# Mutations in a minibinder designed against bacterial RNA pyrophosphohydrolase

Target, RNA pyrophosphohydrolase: MTPEKSYRPNVGIIVFNRKGEVLVGERVGVPDSWQFPQGGIDEGEDPQAAALRELYEEVGINNAVLAYVHPEWLYYDFPSTLKLSGKWANYCGQRQRWFAFYWDHPASDCKLDIHDREFRVVQFMAIDKTLDSIVRFKREVYQQVVKIFTPVIRDYIGKLP

Starting binder, 63 residues: MVEELEERLKERFGVEIFFPEDGQAFIVDADGVYESKIKNIEDFLERVLRDYEEVLEEQEEAQ

This is the structural model for those sequences.
């Protein structure tokens, strides 16, 4: 019935520390491209299960506290100039559920090689600085994420002992 | 050669790369679609290939 392209289901992950900084990584094979941990939701997989799986697979974190689940899907389009092939040929972009996890450890505690390594290096940075590093076609969705999660992080940290 | 490097990335690592305009590359792999700024296409492709090959070598050496 819907012959046109769809959005690939995906999760995005905010990992924040006690200072309110967020974890980003530079991807293998994509020089100078910094992003939040993210990944596809497998067929039949619950979005929260996907977030936990991706958090562990990409950065080796299995002891974070789930702080917030954003209730809506956020969307970004792939550039219309790309003629994608293979599994990507049916997608026009991604739709993402976003999760925030509290994890007050140094970035060096991450394990980047539990699965196929996706990030060359990770670091914590101020959430509003992440927009300076994001690629152009994801900038609008990252602006929404920063707007939504800035107060969420601040409120969570304000309640810590 | 640009075409040879592109074919190696696609066949060995499942990575496609597009150059829709000067100074811009889009990288598509199993996990998503990414963008990078570039100055020279061949140097960029060699850097991307090296990144993937180094990760593979590190995984093999980890044992």
């Amino acid at each position: 019935m819907t012959p046109e392209k769809s959005y690939r289901p995906n999760v995005g992950i905010i990992v924040f520390n006690r200072k309110g900084e967020v974890l980003v990584g530079e991807r293998v094979g994509v020089p100078d491209s910094w992003q939040f941990p993210q990944g596809g939701i497998d067929e039949g997989e619950d979005p929260q299960a996907a977030a936990l799986r991706e958090l562990y697979e990409e950065v080796g974190i299995n002891n974070a506290v789930l702080a917030y689940v954003h209730p809506e899907w956020l969307y970004y389009d792939f550039p219309s100039t790309l003629k994608l092939s293979g599994k990507w040929a049916n997608y026009c972009g991604q739709r993402q559920r976003w999760f925030a996890f509290y994890w007050d450890h140094p970035a060096s505690d991450c394990k980047l090689d539990i699965h196929d390594r996706e990030f060359r290096v990770v670091q914590f940075m101020a959430i509003d600085k992440t927009l300076d590093s994001i690629v152009r076609f994801k900038r609008e969705v990252y602006q929404q994420v920063v707007k939504i999660f800035t107060p969420v992080i601040r409120d969570y940290i304000g309640k810590l002992p | 050669m640009v075409e040879e490097l592109e074919e190696r990335l696609k066949e060995r690592f499942g990575v496609e790369i597009f150059f829709p305009e000067d100074g811009q590359a889009f990288i598509v792999d199993a996990d998503g679609v990414y963008e990078s700024k570039i100055k020279n296409i061949e140097d960029f492709l060699e850097r991307v290939l090296r990144d993937y090959e180094e990760v593979l070598e590190e995984q093999e050496e980890a044992q």

The binder's strands covered a hydrophobic target patch formed by F78, P79, L82, L84, W88, V135 and F137. Its third strand and second helix met target residues R27 to P31, and the helix extended to target R117. All complexes were computer models, so both contacts and outcomes were predicted rather than measured.

## Candidate 1

The first mutation was D to Q at position 51, where the binder's second helix hydrogen-bonded to the backbone of target G29. Predicted affinity rose, and the mutation was carried forward. Glutamine kept that bond and reached target R120, although binder D29 lost its salt bridge to target R27. The longer reach probably helped.

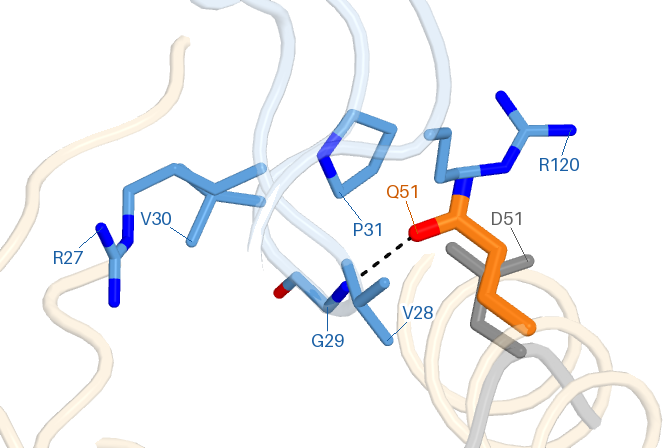
D to Q at position 51, with the old side chain gray, the new one orange and target residues, including G29 and R120, blue. The close-ups each come from a single predicted structure, whose polar contacts are dashed; the text follows the consensus of the predictions, so the two can differ.

## Candidate 2

This candidate combined D to M at position 29, E to P at 35 and S to A at 36. The original strand residues hydrogen-bonded to target W88, R136/F137 and P31, respectively. It was a poorer predicted binder than candidate 1. Binder M29 added contacts with target R27 and G29, but the hydrogen bonds lost at 35 and 36 may have outweighed them.

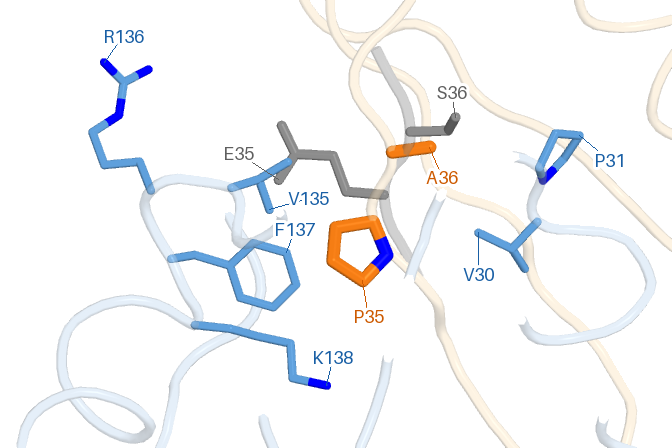
E to P at position 35 and S to A at 36, near target P31, R136 and F137.

## Candidate 3

I to L at position 27 altered a second-strand residue resting against target V30. Predicted affinity fell sharply. Leucine still touched V30, so the contacts did not explain the loss. Isoleucine's β-branched shape may have suited the strand better.

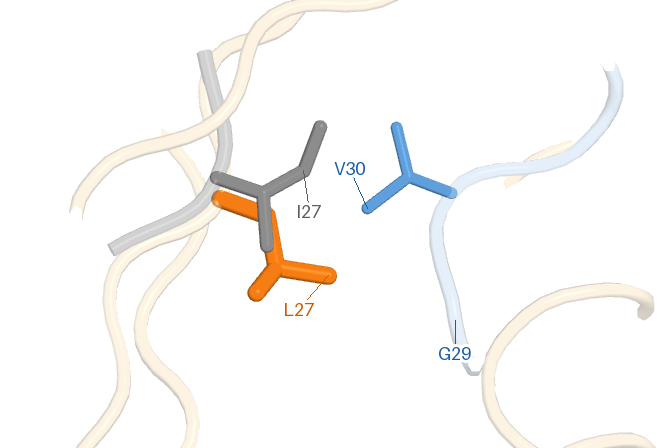
I to L at position 27, beside target G29 and V30.

## Candidate 4

D to N at position 31 neutralized a loop residue that formed a salt bridge with target R27 but lay near acidic E118. Predicted affinity was essentially unchanged, and aspartate stayed. Asparagine only grazed these residues; losing attraction and repulsion together may have balanced out.

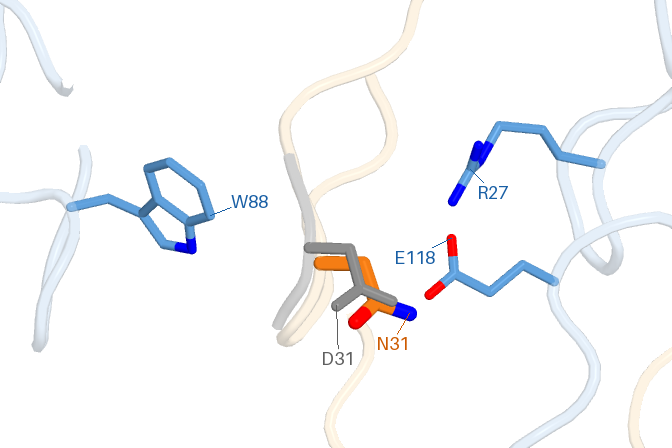
D to N at position 31, with target R27, W88 and E118.

## Candidate 5

E to P at position 35 was tested alone. The glutamate lay against target V135 and F137 and hydrogen-bonded to the backbone of R136 and F137. Predicted affinity fell. Proline preserved the packing but not the bonds, and it generally fits strands poorly. This mutation could therefore have accounted for candidate 2's decline.

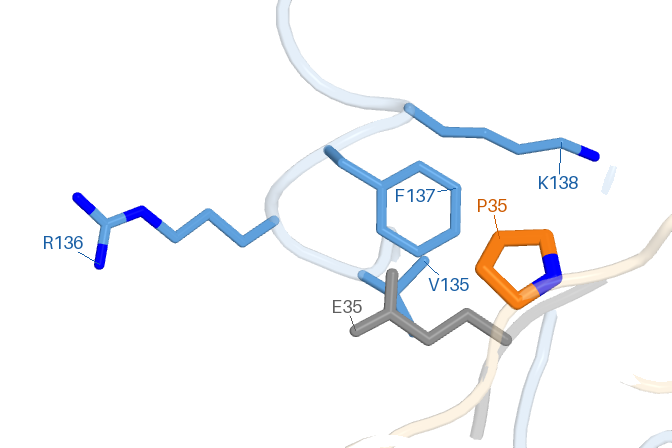
E to P at position 35, alongside target V135 to K138.

## Candidate 6

V to A at position 48 shortened a helix residue touching target G29 and P31. The result was a poorer predicted binder than candidate 1. Alanine reached only P31, suggesting that reduced packing was costly in this background.

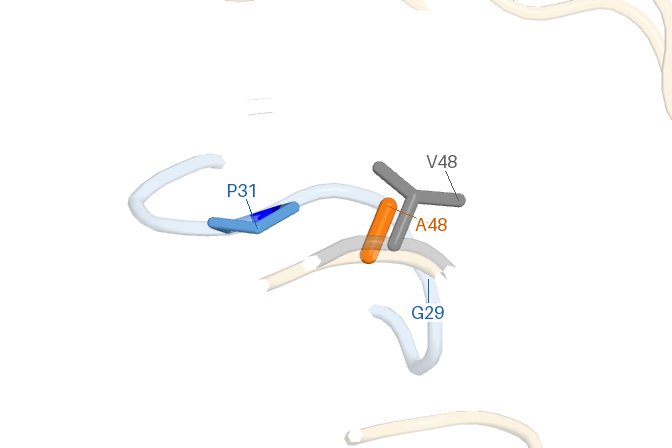
V to A at position 48, facing target G29 and P31.

## Candidate 7

The mutations were A to V at position 30, E to K at 35 and Y to T at 52. The original residues contacted target K87, V135 to F137, and V28/G29, respectively. Predicted affinity fell steeply. The binder could not be placed reliably, leaving the new contacts and the cause unresolved.

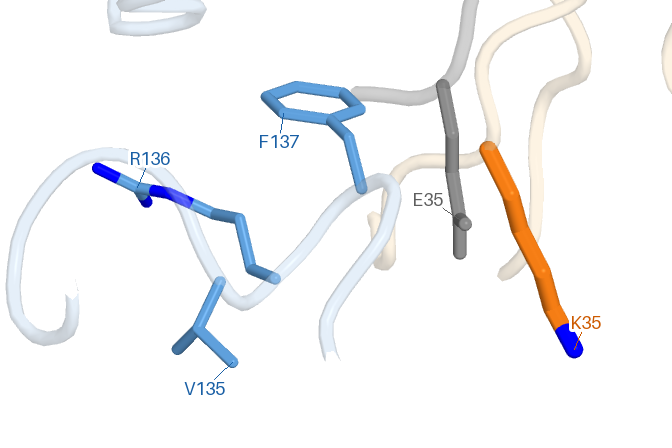
E to K at position 35, with target V135, R136 and F137.

## Candidate 8

D to V at position 29 accompanied E to L at 35 and Y to S at 52, where the binder had met target W88, V135 to F137, and V28/G29. This was a far poorer predicted binder, with no dependable bound arrangement. Like candidate 7, it removed both binder E35 and the ring at 52, a possible shared cause.

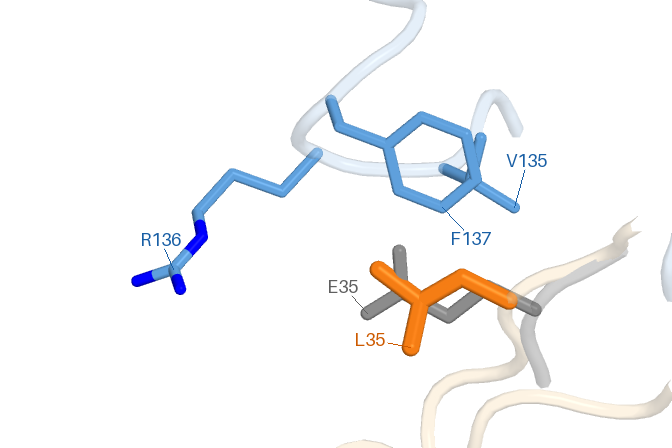
E to L at position 35, with target V135, R136 and F137.

## Candidate 9

D to M at position 29 and S to A at 36 returned with A to E at 30. Binder D29 and A30 made backbone hydrogen bonds to target W88 and K87, while binder S36 bonded to target P31. Predicted affinity rose over candidate 1, making this the best design so far.

The bonds at 29 and 30 survived, methionine settled against target R27 and G29, and binder A36 made only glancing contact. Binder F18 and P20 also gained contacts with target L84 and P79. Broader packing plausibly helped, although no mutation was isolated.

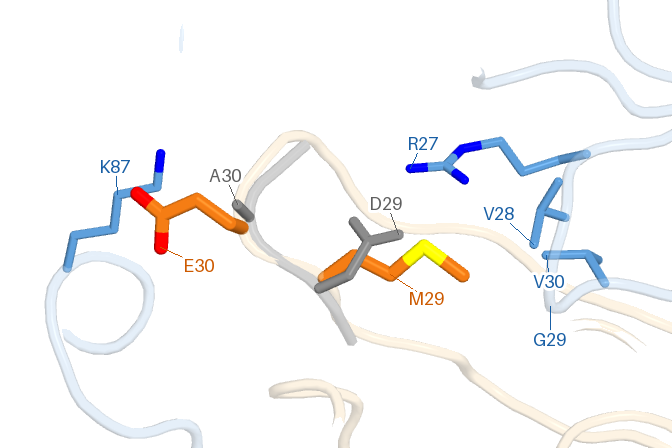
D to M at position 29 and A to E at 30, near target R27, G29 and K87.

## Candidate 10

This candidate carried Y to I at position 34, F to L at 44 and Q to V at 51. Binder Y34 hydrogen-bonded to target R27 and touched V30 and Q35; the other two residues flanked target P31, with the glutamine also bonding to G29. Predicted affinity fell far below candidate 9's, and no reliable placement emerged. Removing aromatic surface and hydrogen-bonding groups together may have undermined the fit around this loop.

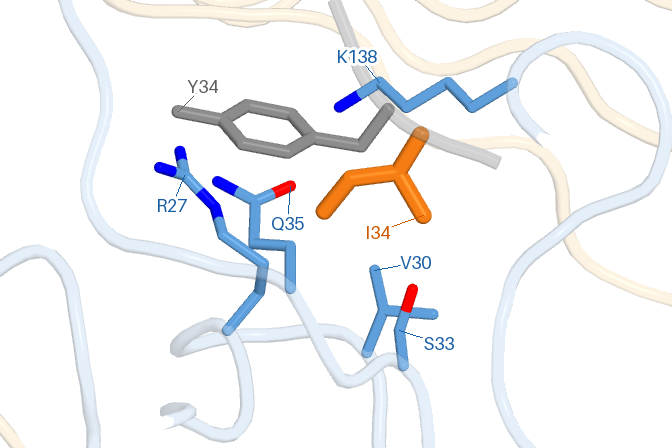
Y to I at position 34, with target R27, V30 and Q35.

## Candidate 11

D to Q at position 31, Q to L at 51 and E to K at 58 were combined. The two acids formed salt bridges with target R27 and R117, and binder Q51 bonded to the backbone of target G29. A much poorer predicted binder resulted. Leucine touched target G29 and P31, but all those polar links disappeared, a likely reason for the decline.

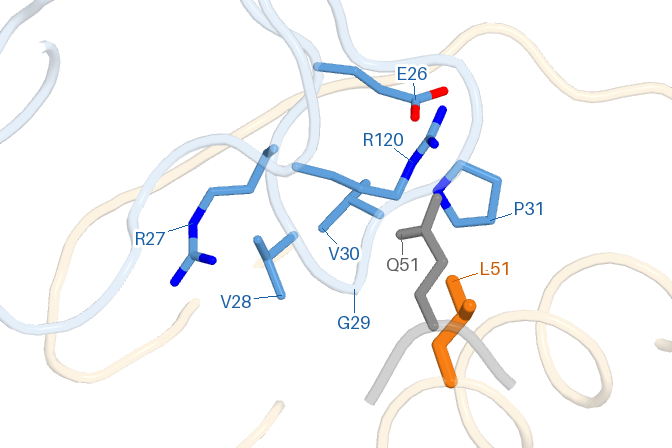
Q to L at position 51, near target G29, P31 and R120.

## Candidate 12

E to K at position 21 came with F to L at both 26 and 44. Binder E21 paired with target R136, binder F26 spanned the hydrophobic patch, and binder F44 touched target P31. Predicted affinity fell. The lysine found no lasting partner, though binder D22 took over its position's salt bridge. Leucine at 44 still met P31, whereas leucine at 26 lost target F78, L84 and F137, which probably contributed.

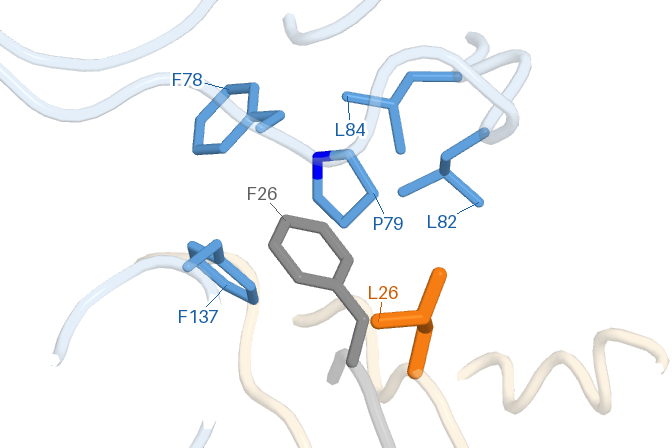
F to L at position 26, among target F78, P79, L82, L84 and F137.

## Candidate 13

F to Y at position 44 added a hydroxyl to the helix ring lying against target P31. Predicted affinity fell sharply. That contact persisted, while binder V33 lost a backbone hydrogen bond to target K138. The contacts hardly explained so large an effect; the hydroxyl may have been poorly accommodated.

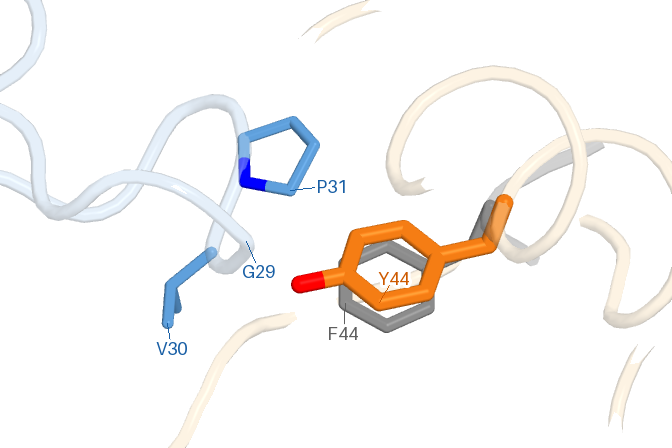
F to Y at position 44, beside target G29, V30 and P31.

## Candidate 14

The mutations were P to I at position 20, Y to F at 34 and A to L at 36. The proline touched target P79 and F137, the tyrosine hydrogen-bonded to R27, and the alanine skimmed the surface around V30. This was a far poorer predicted binder than candidate 9. Leucine contacted target V30, but isoleucine disengaged, and phenylalanine kept the packing without the hydrogen bond. Binder E16 also lost its bond to target S85. Any of these changes could have contributed.

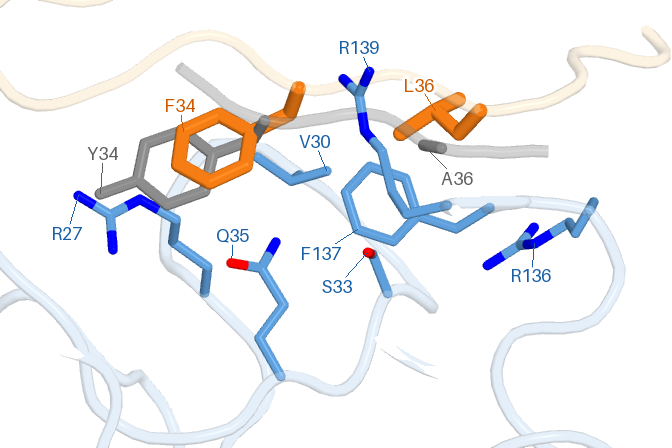
Y to F at position 34 and A to L at 36, near target R27, V30 and Q35.

## Candidate 15

Y to F at position 52 removed the hydroxyl from a helix residue lying over target V28 and G29. Predicted affinity rose, and this replaced candidate 9 as the best design so far. Phenylalanine kept both contacts. No new contact explained the gain, but a less polar ring may have suited this surface.

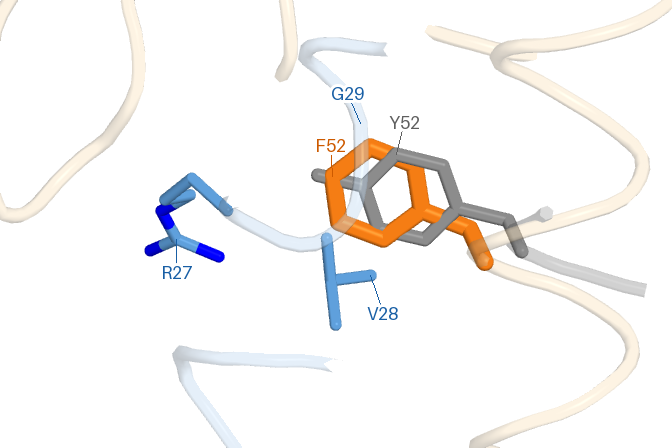
Y to F at position 52, beside target R27, V28 and G29.

## Candidate 16

Q to T at position 24, V to A at 48 and Q to K at 59 were introduced together. Binder Q24 touched target V135 and F137, the valine met G29 and P31, and binder Q59 had no stable partner. The combination was a better predicted binder than candidate 15 and was retained.

Threonine, a good strand former, kept its position's contacts, alanine touched only target G29, and lysine formed a salt bridge with target D116. Because the mutation at 48 had been unfavorable alone, its companions may have compensated, or the changed background tolerated it.

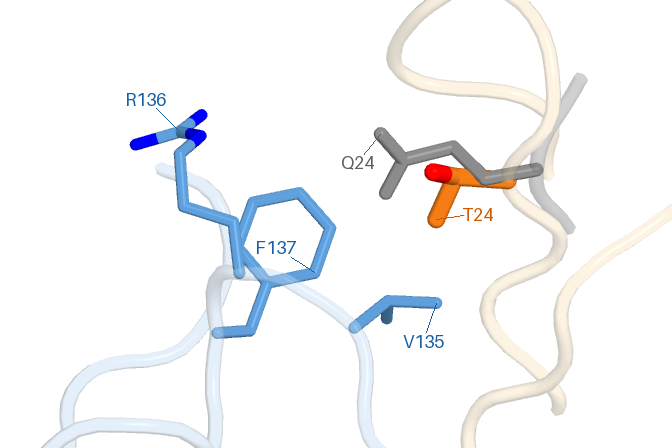
Q to T at position 24, with target V135, R136 and F137.

## Candidate 17

F to L at position 18 and F to V at 26 joined A to R at 62. Both rings contacted target L82 and L84, the second also reaching F78 and P79; the alanine had no persistent contact. Predicted affinity fell relative to candidate 16. Both smaller residues touched only target L82, and the arginine's new salt bridge to target D113 apparently could not offset the lost coverage.

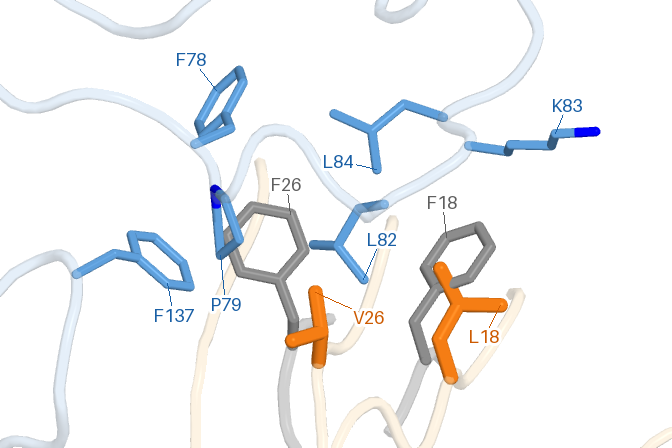
F to L at position 18 and F to V at 26, near target F78, P79, L82 and L84.

## Candidate 18

Y to R at position 34 replaced the third-strand residue that hydrogen-bonded to target R27 and lay against V30 and Q35. It gave a poorer predicted binder. Arginine bonded to target Q35 and paired with E118, but lost the R27 hydrogen bond and placed like charges together, which may have outweighed those gains.

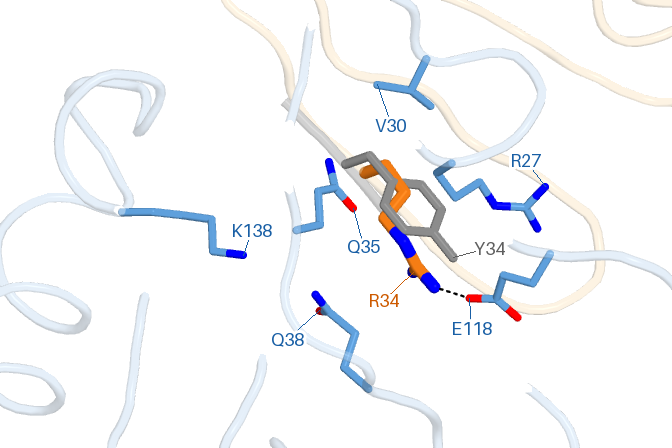
Y to R at position 34, among target R27, V30, Q35 and E118.

## The resulting design and the target's preferences

Candidate 16 was best overall, a far better predicted binder than the start, with a confidently modelled interface. It carried the new residues T24, M29, E30, A36, A48, Q51, F52 and K59.

Final sequence: MVEELEERLKERFGVEIFFPEDGTAFIVMEDGVYEAKIKNIEDFLERALRQFEEVLEEKEEAQ

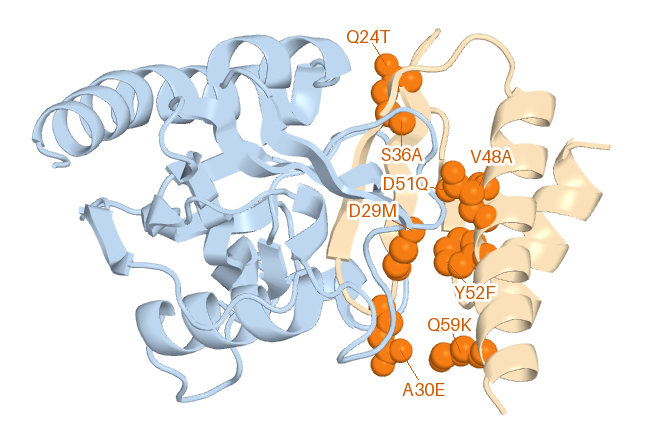
The final complex, with the target pale blue, the binder pale orange and side chains differing from the start as orange spheres.

The predictions favored broad aromatic coverage of the target's hydrophobic patch by binder F18 and F26, although these were changed only in combinations. Along target R27 to P31, they favored a binder with β-branched isoleucine at 27, a hydrogen-bonding tyrosine at 34, phenylalanine over tyrosine at 44 and 52, and glutamine at 51. Glutamate at 35 supplied hydrogen bonds to the target backbone around V135 to K138.

The favored design also paired binder E21, D31, E58 and K59 with target R136, R27, R117 and D116, though the charge at 31 appeared dispensable and the others were never tested alone. The predictions argued against leucine at 27, arginine at 34, proline at 35, a hydroxyl at 44, and combinations that shrank the interface's aromatic residues, even when a new salt bridge formed elsewhere.